Mutating a nanobody against 4a-hydroxytetrahydrobiopterin dehydratase

The target, 4a-hydroxytetrahydrobiopterin dehydratase from Gammaproteobacteria: MSQQWQERVRPARLERRYQFASYGALRDFLDRAAEVSEREGLYPDIGFGRDYVNMTIHADEGSGTLDERQRRLAERLEEIPVPGTPA

The starting nanobody: EVQLVESGGGVVQPGRSLRLSCAASGFTLSSYTMHWVRQAPGKGLEWIGWIYSDGVPIYNPSLKSLVTISRDDSTNTLYLQMNSLRAEDTAIYYCARLRRGSGSGSLDYWGKGTLVTVSS

This is the structural model for those sequences.
């Protein structure tokens, strides 16, 4: 699947997989994601290799559900640009 | 039609401050995440930061102490304030719009850029 968040159950979570053309692009993306996460105060689980990143936003530990904080984090991470060149 | 026009570049002395403007037309700035990006001579693109539609900015940590992104919704204009300019801040500065929609993480419209030269 491409660059869309997927909602899963058992347990409730949001997952997204990213593909990158280079390790440099992947590293730049992770730096941006860290800044977004720090601003939101909520941190996804992140796994990555040389050309991919898998992110998981878990349900709130208290409620057991995906609340507005988790969904807002996904929205804000979604707005990190994919690497491109100027026109 | 969507247009972005940067202005405010020029030759400035080291240590000075400069505010760049990005005038947007054909869309409402506050409906989009807007980016500032720069390219120094012979270098690749370097992200400066962005501002979400609700006004929350995110900055490149290497530039965070030197820059501020803001916008004026009444004039549909995005701003980049840069302080304590150094020779390494010489670059073409671009504003760009993030495409709206889930799964669309690309900058779809760019201005032509404004050149900032920091030189004694």
């Amino acid at each position: 699947m491409s660059q869309q968040w997927q909602e899963r159950v058992r347990p409730a979570r949001l997952e997204r997989r990213y593909q990158f053309a280079s390790y440099g692009a992947l590293r730049d993306f992770l730096d941006r994601a860290a800044e977004v996460s720090e601003r939101e105060g909520l941190y996804p689980d992140i796994g990555f290799g040389r050309d991919y990143v898998n992110m998981t936003i878990h349900a709130d530990e208290g409620s057991g559900t995906l609340d507005e904080r988790q969904r807002r984090l996904a929205e804000r991470l979604e707005e990190i640009p994919v690497p491109g060149t100027p026109a | 039609e969507v247009q972005l026009v940067e202005s405010g570049g020029g030759v400035v002395q080291p240590g000075r401050s400069l505010r760049l403007s990005c005038a947007a037309s054909g869309f409402t700035l506050s409906s989009y995440t807007m980016h500032w990006v720069r390219q120094a001579p012979g270098k690749g693109l370097e992200w400066i930061g962005w501002i979400y539609s609700d006004g929350v900015p995110i900055y490149n940590p290497s530039l965070k102490s030197l820059v501020t992104i803001s916008r004026d919704d009444s004039t549909n204009t995005l701003y980049l304030q840069m302080n304590s300019l150094r020779a390494e801040d010489t670059a073409i500065y671009y504003c760009a719009r993030l495409r709206r929609g889930s799964g669309s993480g690309s900058l779809d419209y760019w201005g032509k850029g404004t050149l900032v030269t920091v030189s004694s």

The site spanned two helical stretches of the target, Arg32 to Arg39 and Glu75 to Glu79, and the largely nonpolar loop beginning at Ile80. Residues are numbered sequentially along each chain, not by an antibody scheme. All structures and outcomes here were computed rather than measured, so real binding may differ. Each variant was built on and compared with the baseline, the best design so far, initially the starting nanobody.

1. P57L, I58V and G105L came together. In the binder's CDR2, Pro57's backbone had hydrogen-bonded to target Arg39, and Ile58 had rested on target Val36 and Arg39. In CDR3, Gly105 had shared a backbone hydrogen bond with target Val82. The variant was predicted to be strongly affinity-lowering. No reliable pose emerged, and no single mutation could be blamed.

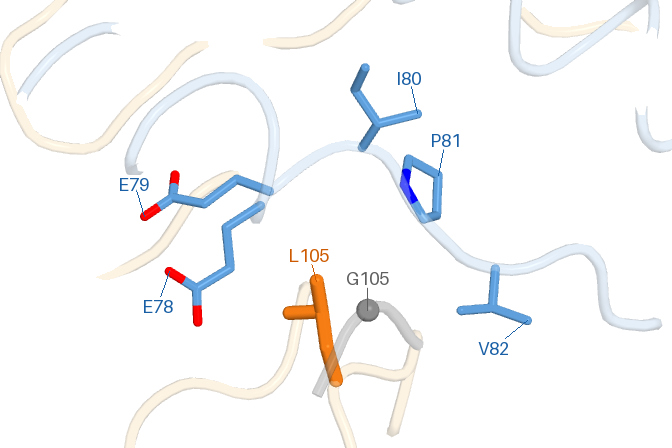
G105L overlaid on the baseline pose near target Glu78 to Val82, with the old residue gray, the new orange and the target blue. Throughout, dashed lines are the polar contacts of just the one model drawn; only those that persist from model to model count as bonds in the text.

2. I58F changed only the isoleucine lying against target Val36 and Arg39. The binder's predicted hold was far weaker. Its placement became uncertain, perhaps because a rigid ring fitted this helix surface less well than a branched side chain.

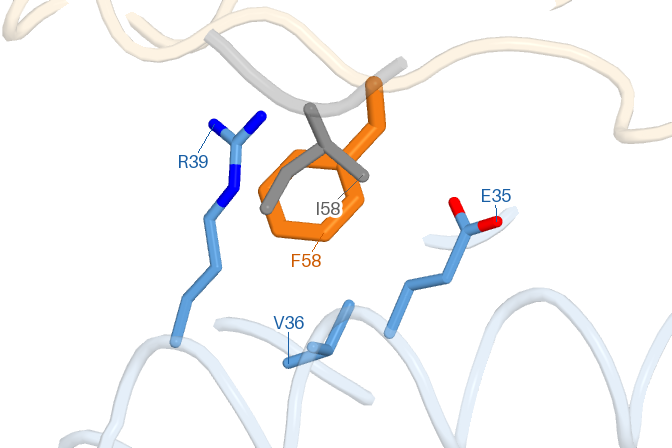
I58F beside target Glu35, Val36 and Arg39.

3. G101K replaced a CDR3 glycine that grazed target Glu78. The binder likely ranked below the baseline. No dependable structure was available to explain why.

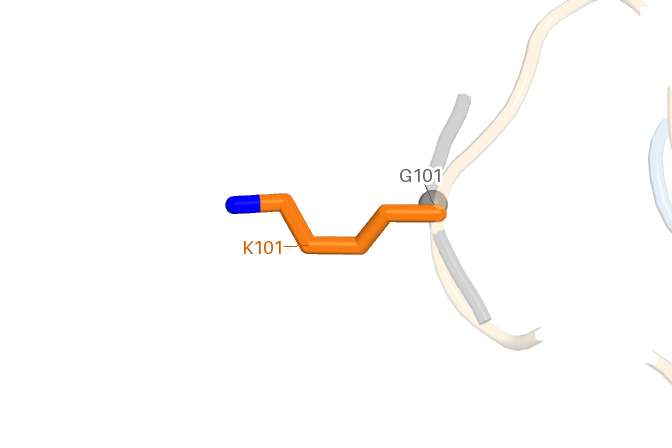
G101K overlaid on the baseline pose, with no target residue close enough to draw.

4. D54E lengthened the CDR2 aspartate that formed a salt bridge with target Arg76. The complex was predicted to form much less readily. The pose was unresolved, but since the charge was preserved, the side chain's reach probably mattered.

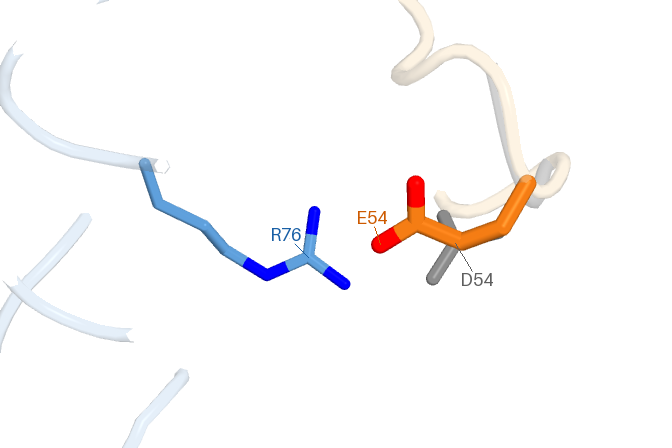
D54E overlaid on the baseline pose beside target Arg76.

5. G103L altered a CDR3 glycine whose backbone hydrogen-bonded to target Glu78. The mutation was computed to lower affinity sharply. There was no trustworthy pose, though a purely hydrophobic side chain may have suited these polar surroundings poorly.

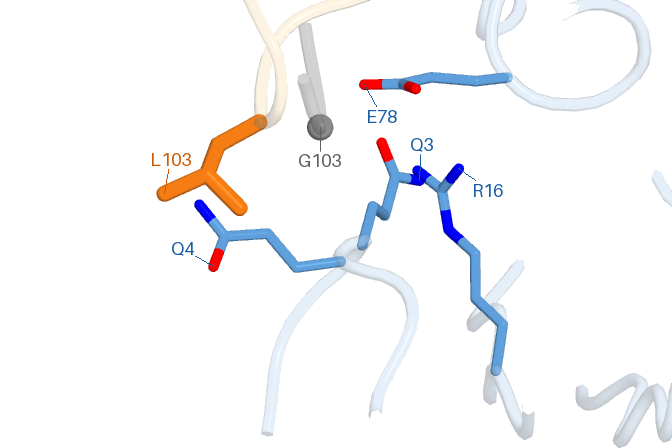
G103L overlaid on the baseline pose near target Gln4, Arg16 and Glu78.

6. Y59K, L98V and G103F were combined. Binder Tyr59 had brushed target Glu35, Leu98 had lain against target Glu79 and Pro81, and Gly103 had bonded to target Glu78. The modelled hold was much weaker. With no clear pose, the three effects could not be separated.

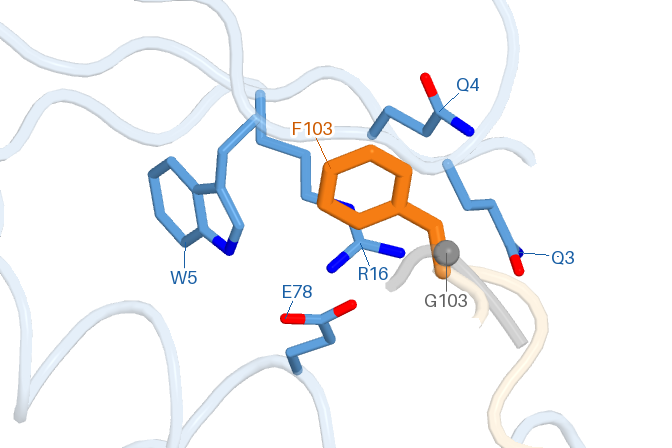
G103F overlaid on the baseline pose near target Trp5, Arg16 and Glu78.

7. V56R, S102G and L107F changed a valine resting on target Arg39, a serine skimming target Gln4 and Glu78, and a leucine just reaching target Pro81. The binder likely ranked far below the baseline. It could not be placed reliably. Repulsion between the new arginine and target Arg39 was one possible cause, untested alone.

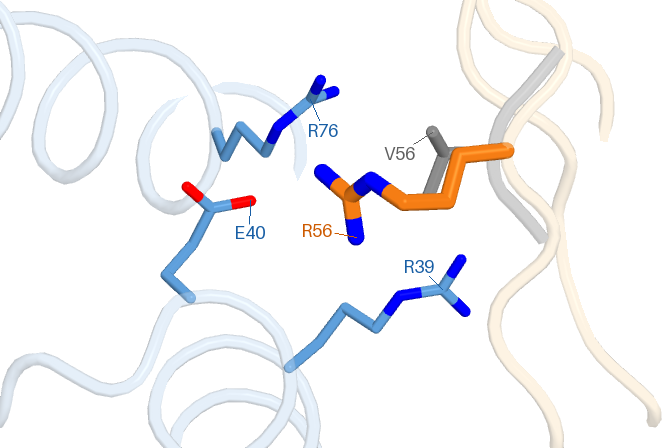
V56R overlaid on the baseline pose near target Arg39, Glu40 and Arg76.

8. Y52V came with G101R and S102H. Binder Tyr52, in CDR2, had pressed against target Arg76 and Glu79 and hydrogen-bonded to that arginine's backbone, while the other two made only glancing contacts. The complex was expected to form far less readily. No convincing pose remained. Losing the tyrosine's ring and hydroxyl may have contributed, as may either CDR3 change.

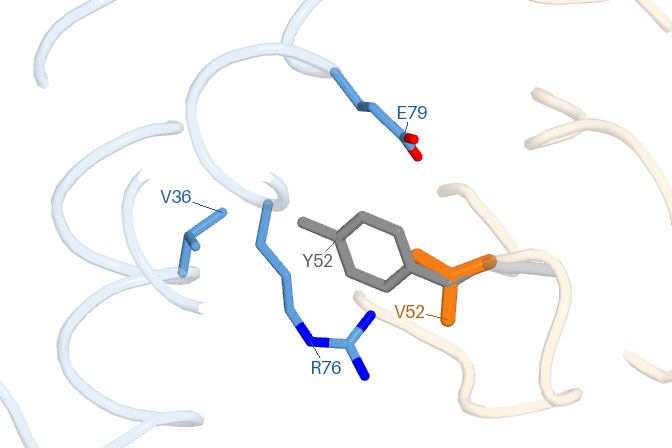
Y52V overlaid on the baseline pose near target Val36, Arg76 and Glu79.

9. W50Q replaced the CDR2 tryptophan spanning target Arg32, Val36 and Ile80. The variant was predicted to be affinity-lowering. Its contacts were uncertain, but a smaller, polar glutamine presumably could not cover this mostly hydrophobic patch.

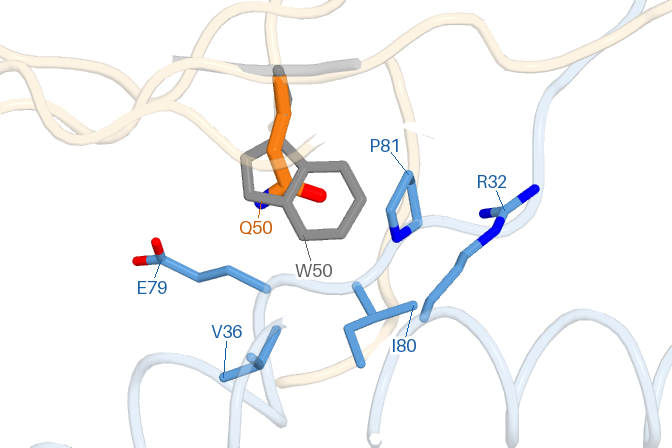
W50Q beside target Arg32, Val36 and Ile80.

10. G103Y put tyrosine in place of the glycine bonded to target Glu78. The predicted hold was weaker. The binder had no well-defined pose, and a bulky ring may have been hard to accommodate here.

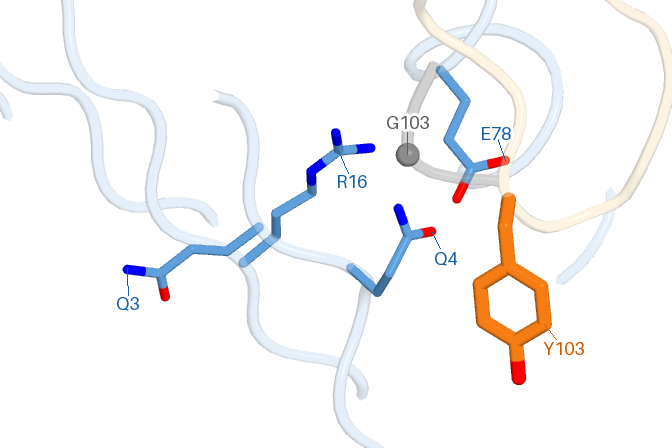
G103Y near target Gln4, Arg16 and Glu78.

11. L98F enlarged the CDR3 leucine lying against target Glu79 and Pro81. The binder likely ranked above the baseline, and took its place. Phe98 kept both contacts and added target Ile80, while binder Arg100 gained salt bridges to target Glu78 and Glu79. The ring may have positioned CDR3 so that the arginine could reach this acidic pair.

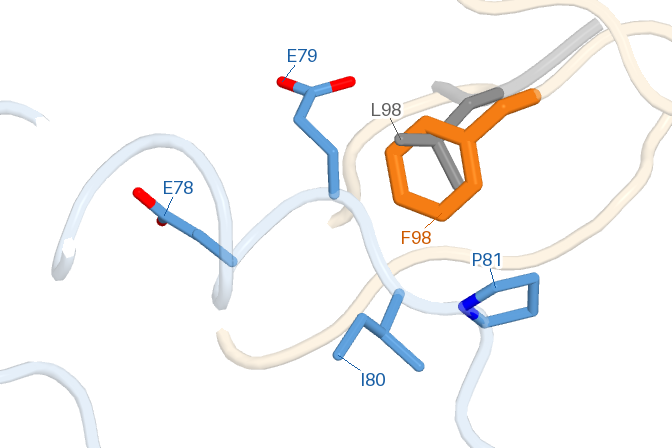
L98F beside target Glu78, Glu79, Ile80 and Pro81.

12. P57G, G101K and S102G followed. In the new baseline, binder Pro57 only grazed target Arg39, Gly101 had no steady partner, and Ser102 brushed target Gln4. The complex was predicted to form more readily, and all three were carried forward. Binder Lys101 hydrogen-bonded to the backbone of target Ala87, both new glycines kept faint contacts, and Phe98 lost its contact with target Ile80. Since G101K alone had fared worse, any benefit from the lysine probably depended on Phe98 or the flexible glycines.

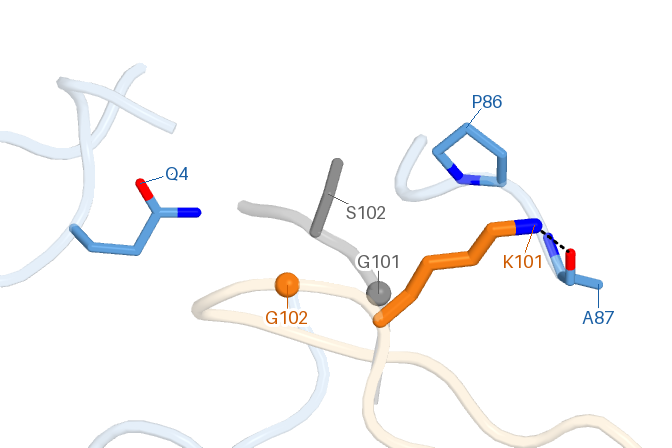
G101K and S102G near target Gln4, Pro86 and Ala87.

13. V56F, F98G and G103L changed a valine touching target Arg39 and Arg76, the ring on target Glu79 and Pro81, and a glycine whose backbone now bonded to target Arg16. The variant was computed to be strongly affinity-lowering. It lacked a reliable pose. Losing the ring and adding the leucine were both plausible causes, neither isolated here.

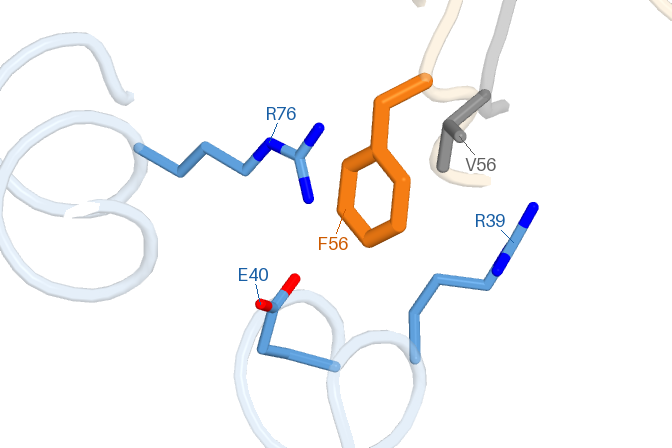
V56F beside target Arg39, Glu40 and Arg76.

14. F98L restored leucine at the position facing target Glu79 and Pro81. The modelled hold was far weaker. Leucine kept both contacts, but binder Arg100 lost its salt bridges to target Glu78 and Glu79. This supported the idea that phenylalanine worked indirectly, through the nearby arginine.

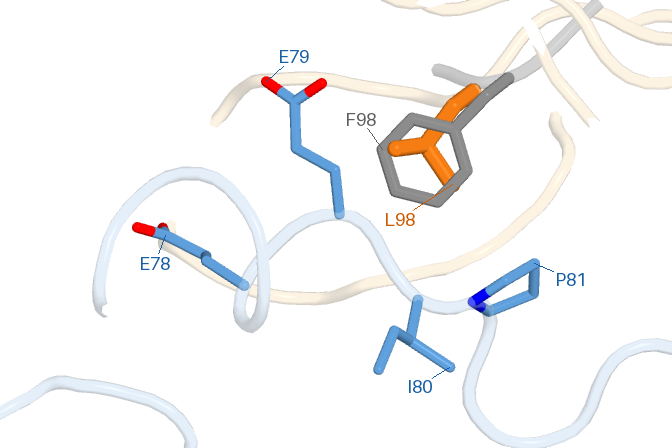
F98L beside target Glu78, Glu79, Ile80 and Pro81.

15. S106K replaced a CDR3 serine that lightly touched target Thr85, Pro86 and Ala87. The binder likely ranked below the baseline. The lysine found no steady partner, although binder Phe98 regained contact with target Ile80. These small changes did not clearly explain the decline.

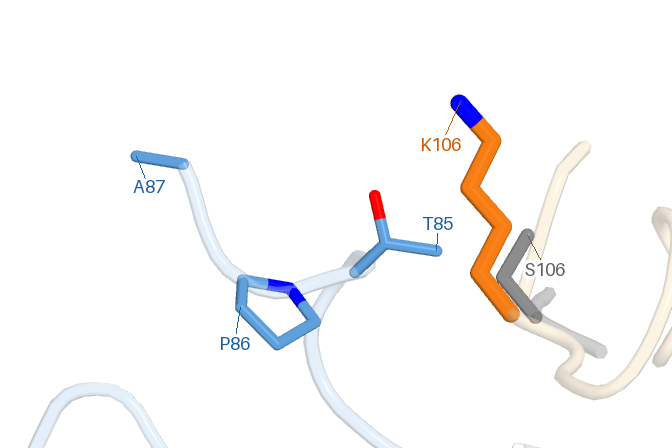
S106K near target Thr85, Pro86 and Ala87.

16. G103Q added a side chain where the binder's backbone bonded to target Arg16. The complex was predicted to form more readily, making this the baseline. Gln103 kept that bond, nestled against target Gln4, Trp5 and Glu78, and hydrogen-bonded to the tryptophan's backbone. Binder Ser104 also gained a hydrogen bond to target Arg16. Glutamine's flexible stem and amide tip probably suited this partly polar site better than leucine or a ring.

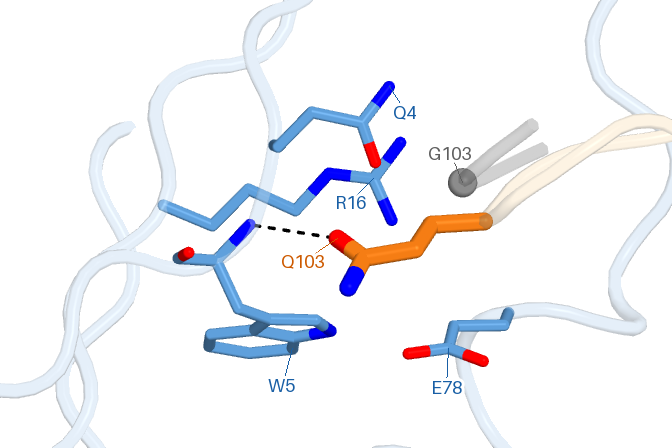
G103Q among target Gln4, Trp5, Arg16 and Glu78.

17. Q103L exchanged that glutamine, with its contacts to target Gln4, Trp5, Arg16 and Glu78, for leucine. The mutation was predicted to lower affinity greatly. Leu103 settled against target Trp5 and Leu14 without the hydrogen bonds, and the pose shifted. Binder Trp47 and Trp50 gained contact with target Pro81 but lost target Arg32 and Val36, respectively, and binder Val56 left target Arg76. With leucine similar in size, glutamine's polarity seemed to be what mattered.

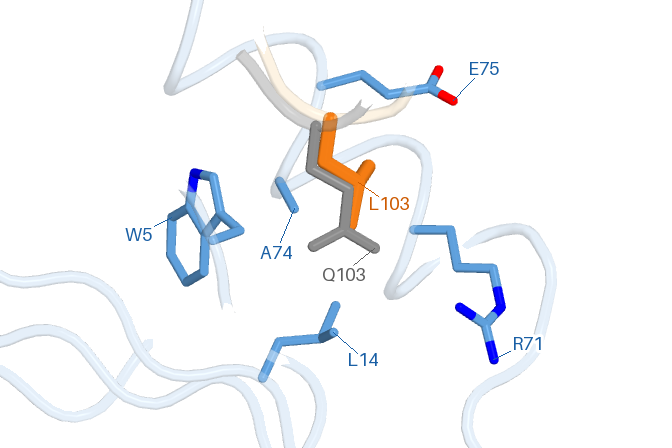
Q103L near target Trp5 and Leu14, with the baseline overlaid on the new pose.

The best design was variant 16, carrying P57G, L98F, G101K, S102G and G103Q. It was predicted to bind far better than the starting nanobody, with a confidently modelled interface.

Its sequence: EVQLVESGGGVVQPGRSLRLSCAASGFTLSSYTMHWVRQAPGKGLEWIGWIYSDGVGIYNPSLKSLVTISRDDSTNTLYLQMNSLRAEDTAIYYCARFRRKGQSGSLDYWGKGTLVTVSS

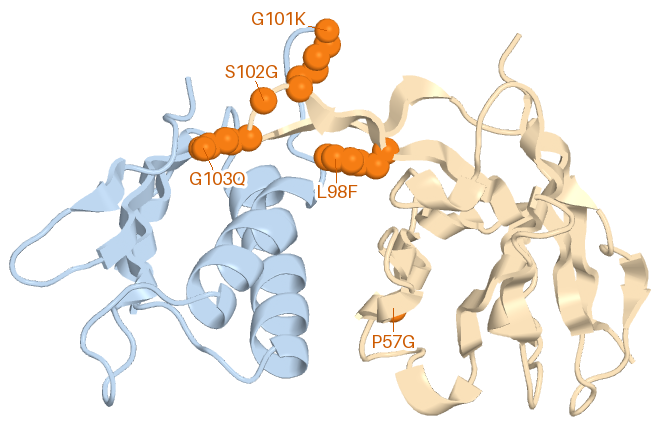
The final complex, with the target pale blue, the binder pale orange and side chains that differ from the start as orange spheres.

Against this target, the predictions favored a CDR2 that combined close packing with a well-placed charge. That meant a broad Trp50 over target Arg32, Val36 and Ile80, a branched Ile58 against target Val36 and Arg39, and a short, acidic Asp54 joining Tyr52 at target Arg76. In CDR3, they favored aromatic Phe98 on target Glu79 and Pro81, positive Arg100 pairing with target Glu78 and Glu79, and polar Gln103 bonding to target Trp5 and Arg16. Binder Gly105 retained its backbone bond to target Val82.

The predictions argued against trading the binder's Trp50 for glutamine, lengthening Asp54, putting a ring at position 58, shrinking Phe98, placing leucine or an aromatic residue at 103, or adding lysine at 106.